# A nanobody interface with ribosomal protein L38e

The target was 50S ribosomal protein L38e from the TACK group: MKFLRKGLCGSCRFPDRDQKSNKFRFVLTVRKGWNAVPREIFDPDEFVAISERAHYCVIKRLRDVVKLKLRTSRVLYTLKVEPAKAEEIIKRLRCEVREV

The starting nanobody was: EVQLVESGGGLVQAGDSLRLSCTASGRLASIAAMAWFRQAPGKEREFVSVIRRSDGRTDYADSVRGRFSISADSAKNTVYLQMNSLKPEDTAVYYCAVADYISEDYWRDEEEYDHWGQGTQVTVSS

This is the structural model for those sequences.
């Protein structure tokens, strides 16, 4: 019952009031995961700014490119850069870093 | 790279069982989880089931829990989806996917999966 309904809030009263007091479901502008394809970012400064609200960044090192993945609560952001640039960006990140 | 080949799809009657297989090849040491997703005609692709390599933990979409079972054969780098009590609503293209990194909090999200198979059709007639 996590995603909108957990102990569903102090406003989720018991039975009769739940439908009406459950404004949370109707008024909330919830961006569901249906738009949750990875969003590729091309600007490293934007990527670093997003990292402040990310839970972690996954680093995947390929032969000629490094793929960085920022996991926020709603969106997975990606950035592909050459290795030297990746090292500069990684030093600037504001979240936990995890390598694969 | 990791390459995925699904098999086992087909046409069956409601109430029948079917087992899908997905065999991974290539750089297998990087696989953290293997999952099944499906896409019915006119619908978005949705999560079906996942198994994490490190500890064997699994998860299922509510619509299939109790009817479908995911398992892995690490010796063959193969994941299976046993589908029992099939319904017409289970008709879809079923995709195998693998993730190089996985967190339980996000393992239902298709964006977490790095490599995908071509898909296998499952059709359940009433």
């Amino acid at each position: 019952m996590k995603f909108l309904r957990k102990g569903l809030c102090g406003s989720c009263r018991f039975p009769d009031r739940d439908q009406k007091s459950n404004k949370f479901r109707f008024v909330l502008t919830v961006r569901k995961g249906w738009n949750a394809v990875p969003r590729e970012i091309f600007d490293p400064d934007e990527f670093v700014a997003i990292s402040e609200r990310a839970h972690y960044c996954v680093i995947k090192r390929l032969r000629d490119v490094v793929k960085l993945k920022l996991r926020t609560s709603r969106v997975l952001y990606t950035l592909k850069v050459e290795p030297a640039k990746a090292e500069e960006i990684i030093k600037r990140l504001r979240c936990e870093v995890r390598e694969v | 790279e990791v390459q995925l080949v699904e098999s086992g799809g087909g046409l069956v009657q409601a109430g029948d069982s079917l087992r899908l297989s997905c065999t991974a090849s290539g750089r297998l040491a990087s696989i953290a989880a293997m999952a099944w997703f499906r896409q019915a005609p006119g619908k978005e692709r949705e999560f079906v089931s996942v198994i994490r390599r490190s500890d064997g933990r699994t998860d299922y979409a509510d619509s299939v829990r109790g009817r479908f079972s995911i398992s892995a054969d690490s010796a063959k780098n193969t994941v299976y989806l046993q589908m029992n009590s099939l319904k017409p609503e289970d008709t879809a293209v079923y995709y195998c996917a693998v993730a190089d990194y996985i967190s339980e909090d996000y393992w239902r999200d298709e964006e977490e999966y790095d490599h995908w198979g071509q898909g296998t059709q499952v059709t359940v007639s009433s």

The site comprised target strands bearing the basic residues K60, K69 and R71, a patch formed by Y56, V58, R98 and V100, and the loop from W34 to P38. The binder engaged it through CDR3, its third hypervariable loop. Numbering is sequential along each chain and follows no antibody scheme. All structures and outcomes were computed rather than measured. Each variant was made from, and compared with, the best design so far, called the working design.

## CDR1 and the periphery

Following R27N, the complex showed impaired predicted binding. Binder R27, in CDR1, had made no stable contact with the target, and the variant could not be placed reliably, so the contacts did not explain the loss. The swap was dropped.

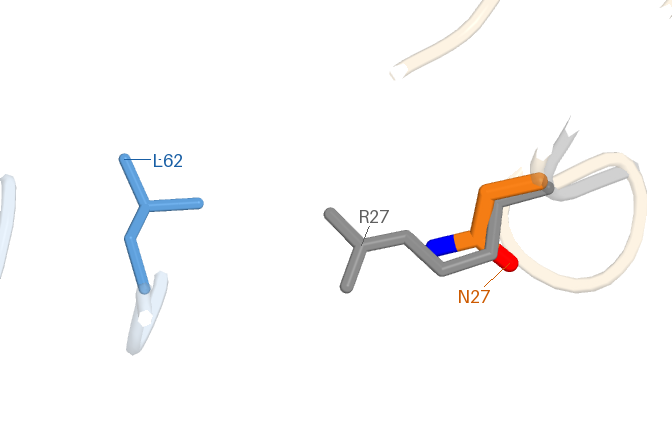
R27N near target L62, overlaid on the earlier pose, with the old side chain gray, the new one orange and target residues blue. The close-ups each come from a single predicted structure, whose polar contacts are dashed; the description keeps to bonds found in a majority of the models.

## CDR3 against the target strands

Where D100S+E111Y was made, predicted affinity fell sharply. Binder D100 had formed a salt bridge with target K60. Binder E111 had paired with target R71, rested against A36, V37, P38 and L76, and hydrogen-bonded to the L76 backbone. No dependable binding mode emerged. Removing acids from a basic site was a plausible cause, although neither swap was isolated, and both were discarded.

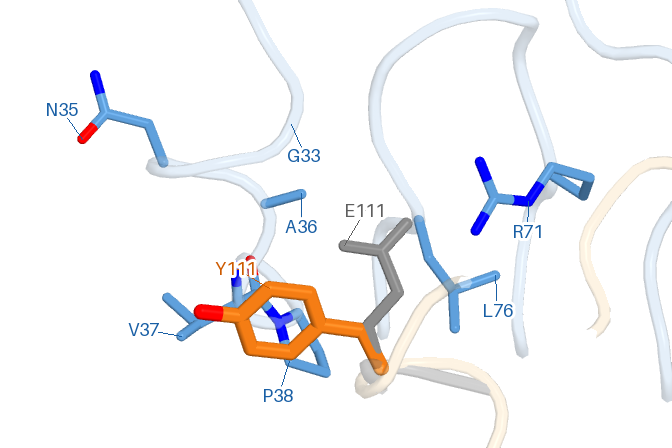
E111Y overlaid on the earlier pose, with target A36, V37, P38, R71 and L76.

The outcome of Y101L+D109H was a large predicted destabilization. Binder Y101 had lain against target Y56, V58, R98 and V100, hydrogen-bonding to R98, while binder D109 had formed a salt bridge with target R71. Leucine lacks the ring and hydroxyl, and histidine the negative charge. With the variant's placement uncertain, the loss could not be apportioned, and the starting design remained.

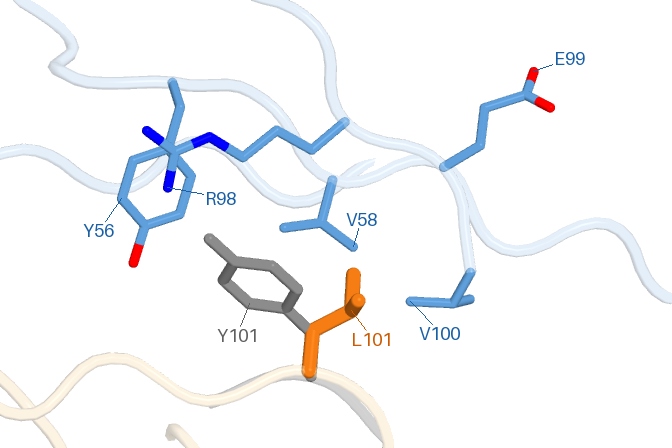
Y101L overlaid on the earlier pose, with target Y56, V58, R98 and V100.

Y101F+Y106E+E111M was of interest because it severely impaired modelled binding. Binder Y106 had hydrogen-bonded to target H55 and leaned on R71. The variant gave up that ring, the hydroxyl of binder Y101 and the charge of binder E111, any of which might have mattered. It yielded no trustworthy complex and was set aside.

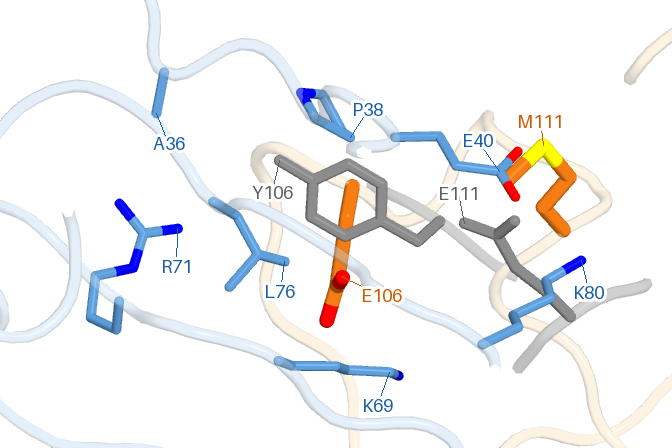
E111M and Y106E, with target A36, P38, K69, R71 and L76.

Against this target, D100H was predicted to be strongly unfavorable. Histidine could not be expected to replace the salt bridge to target K60, and the binder's position became uncertain. The swap was rejected, but because it was made alone, it suggested that the acid here was important.

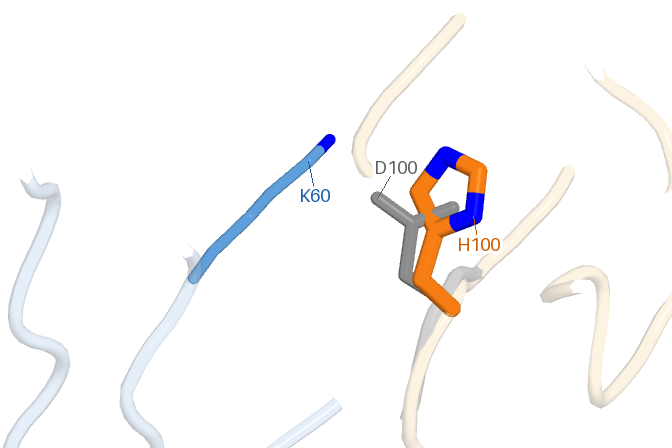
D100H overlaid on the earlier pose, with target K60.

Following D100G+Y101V+E111D, the complex showed much poorer predicted binding. The swaps removed the acid facing target K60, shrank the side chain covering target Y56 and V58, and shortened the acid reaching target R71. No reliable geometry resulted, and the effect of E111D could not be separated from the others. None was retained.

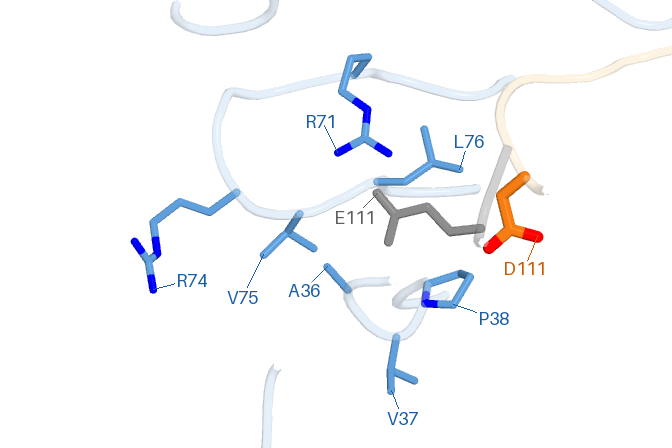
E111D, with target A36, V37, P38, R71 and L76.

Where D109K was made, predicted affinity climbed. The salt bridge from binder D109 to target R71 gave way to a lysine that only grazed R71 and S73, and binder E111 lost its hydrogen bond to the target L76 backbone. These contacts did not explain the gain, though the acid may have been dispensable because binder E111 and E112 also paired with R71. This variant became the working design.

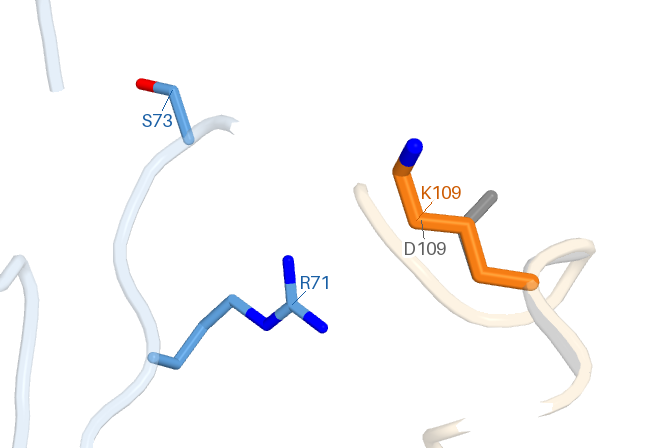
D109K, with target R71 and S73 and the two binders superimposed.

The outcome of I31N+D100H+Y106K was a much less stable predicted complex. Binder I31, in CDR1, had lacked a persistent contact, whereas D100 had paired with target K60, and Y106 had met target H55, Y56 and R71. The new contacts were unresolved, but losing an acid and placing lysine near an arginine could both have hurt. The working design was unchanged.

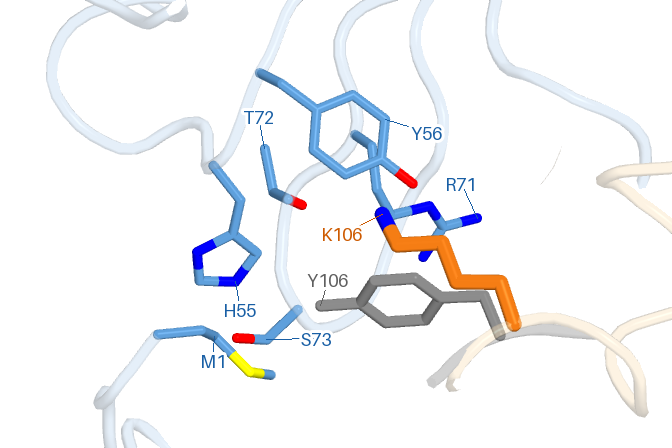
Y106K overlaid on the earlier pose, with target H55, Y56, R71 and S73.

D100G merited attention because it greatly weakened predicted binding. Glycine left no side chain to lie against target K60 or balance its charge, and no convincing arrangement was found. As with histidine, the likeliest cause was the missing salt bridge, perhaps compounded by loop flexibility. The aspartate stayed.

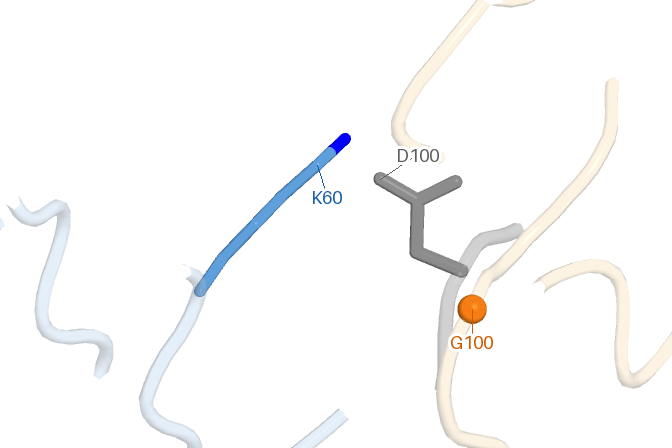
D100G, with target K60.

For binding to the target, S103R was computed to be highly unfavorable. Binder S103 had only brushed target Y56, and the variant could not be positioned with confidence. A long, positive side chain may have been crowded there, or repelled by target R71 and R98. It was not adopted.

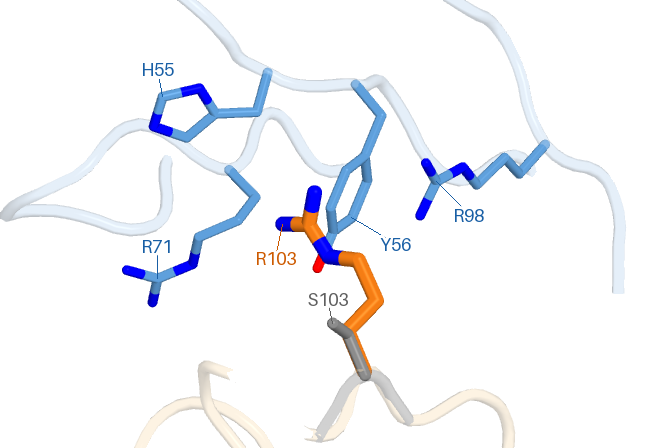
S103R overlaid on the earlier pose, with target H55, Y56, R71 and R98.

Following Y101N, the complex showed severely impaired predicted binding. The binder's tyrosine had covered target Y56, V58, R98 and V100, a surface that small, polar asparagine was unlikely to span, and no clear binding mode remained. The swap was discarded. It pointed to the value of the tyrosine without distinguishing its ring from its hydrogen bond to target R98.

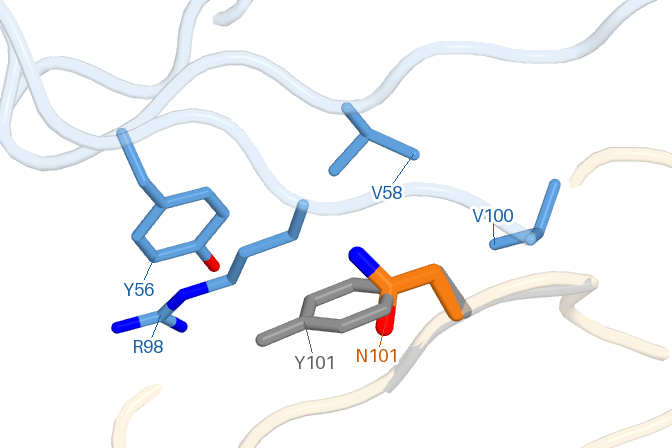
Y101N overlaid on the earlier pose, with target Y56, V58, R98 and V100.

## The target loop and neighboring strands

Where D100E+E110S+E111D was made, predicted affinity rose. The binder shifted on the target, with E100 preserving the salt bridge to target K60. Binder E110 had scarcely reached target A36, whereas S110 formed a backbone-to-backbone hydrogen bond with target W34 and further hydrogen bonds to the W34 and A36 backbones.

Binder D111 kept the salt bridge to target R71 and the packing against P38 and L76. It added packing against target A36 and V37, paired its backbone with that of A36, and restored the hydrogen bond to the L76 backbone. Shorter side chains plausibly let the two loops approach closely, although no swap could be credited alone. All three entered the working design.

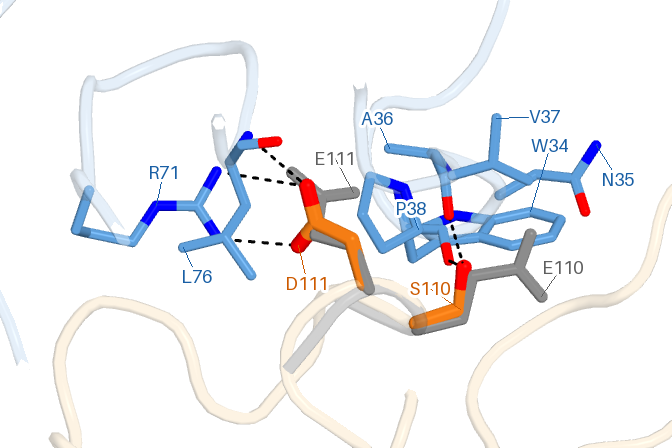
E111D and E110S, with target W34, A36, P38, R71 and L76 and the two binders superimposed.

The outcome of R27N+S103T was a predicted stabilization of the complex. Binder N27, like the arginine before it, made no lasting contact. Binder T103 kept the light touch on target Y56 and added one on R98. Threonine's extra methyl group may have helped, given that R27N alone had been unfavorable, but that comparison involved an earlier background. Both swaps were carried forward.

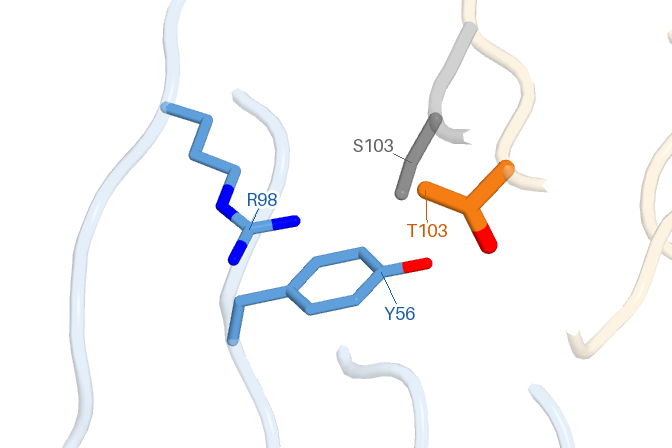
S103T, with target Y56 and R98.

T103G+E112Q+D114Y was notable because it sharply reduced modelled binding. Binder E112 and D114 had formed salt bridges with target R71 and K69, respectively, and binder T103 had skimmed target Y56 and R98. The variant had no well-defined placement. Lost charge complementarity was a reasonable inference, though glycine might also have loosened CDR3. The working design stood.

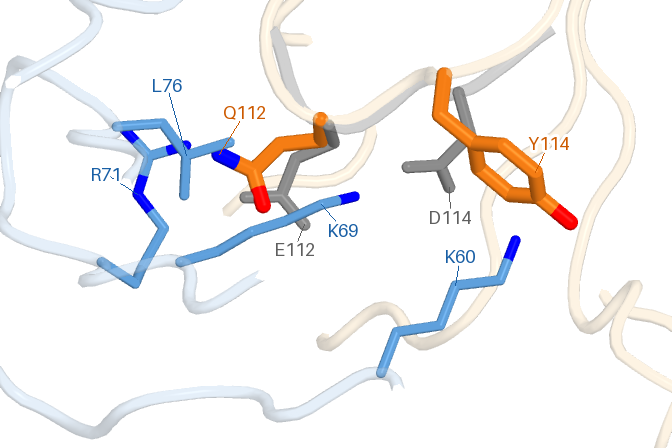
E112Q and D114Y overlaid on the earlier pose, with target K60, K69, R71 and L76.

Toward the target, Y106F+R108F had essentially no predicted effect. Binder F106 lost the hydrogen bond to target H55 but lay against H55, Y56, R71 and S73. Binder F108 gave up the arginine's contact with target W34, while binder T103 settled more firmly against target Y56. Gains and losses may have cancelled, and the swaps were not kept.

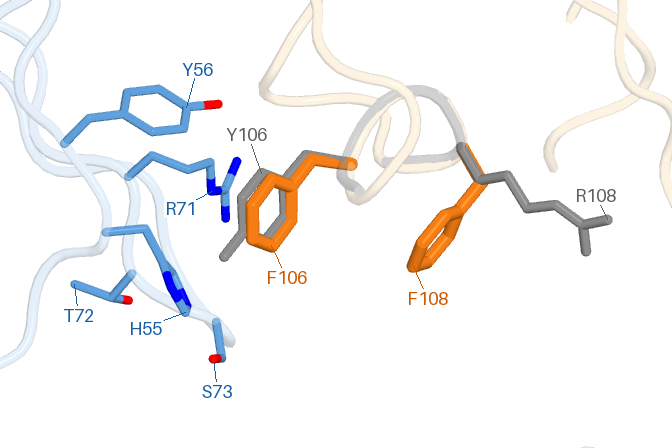
Y106F and R108F, with target H55, Y56, R71 and S73 and the two binders superimposed.

Following S110A+D111E, the complex showed far weaker predicted binding. The binder shifted, leaving A110 in only marginal contact with target A36. Binder E111 still paired with target R71 and touched P38 and L76, but the hydrogen bonds to the target W34, A36 and L76 backbones disappeared. Binder R108 also left target W34, and relief of the like-charge approach between binder K109 and target R71 did not compensate. The pair was rejected, supporting the inference that close loop pairing mattered beyond the salt bridge.

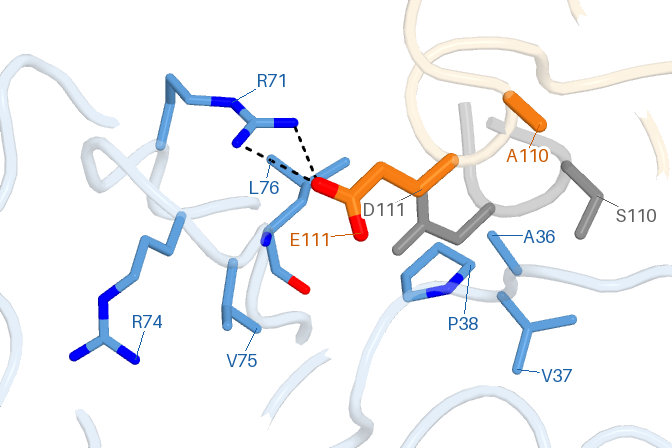
D111E and S110A, with target A36, V37, P38, R71 and L76.

## The interface as a whole

The best design carried R27N+D100E+S103T+D109K+E110S+E111D. Its predicted binding was far better than that of the start, and its interface was modelled with moderate confidence. Outside CDR3, binder framework residue E1 formed a salt bridge with target K60, while binder E44 and R45 rested against target N35.

Its sequence was: EVQLVESGGGLVQAGDSLRLSCTASGNLASIAAMAWFRQAPGKEREFVSVIRRSDGRTDYADSVRGRFSISADSAKNTVYLQMNSLKPEDTAVYYCAVAEYITEDYWRKSDEYDHWGQGTQVTVSS

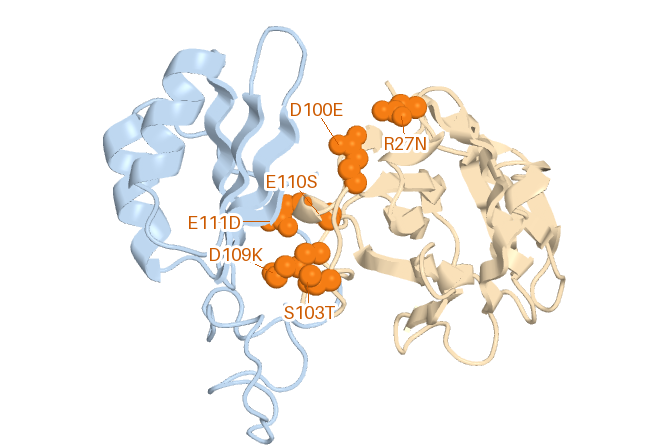
The final complex, with the target pale blue, the binder pale orange and side chains that differ from the start as orange spheres.

The predictions favored a binder with an acid at position 100 facing target K60, and tyrosine at 101 over the target patch around Y56 and V58. They favored binder S110 and D111 together, hydrogen-bonded to the backbone of the target loop. Acids at binder 112 and 114, facing target R71 and K69, were supported only by a combined variant. Binder 103 suited a small residue such as threonine, and 106 appeared to accept either tyrosine or phenylalanine.

The changes to avoid were removing the acid at binder 100, shrinking Y101, placing arginine at 103 and disrupting the S110 and D111 pair. Acids were not preferred everywhere on this basic site, since lysine fared better than aspartate at binder 109. The predictions favored well-placed charges, combined with aromatic packing and close backbone contact.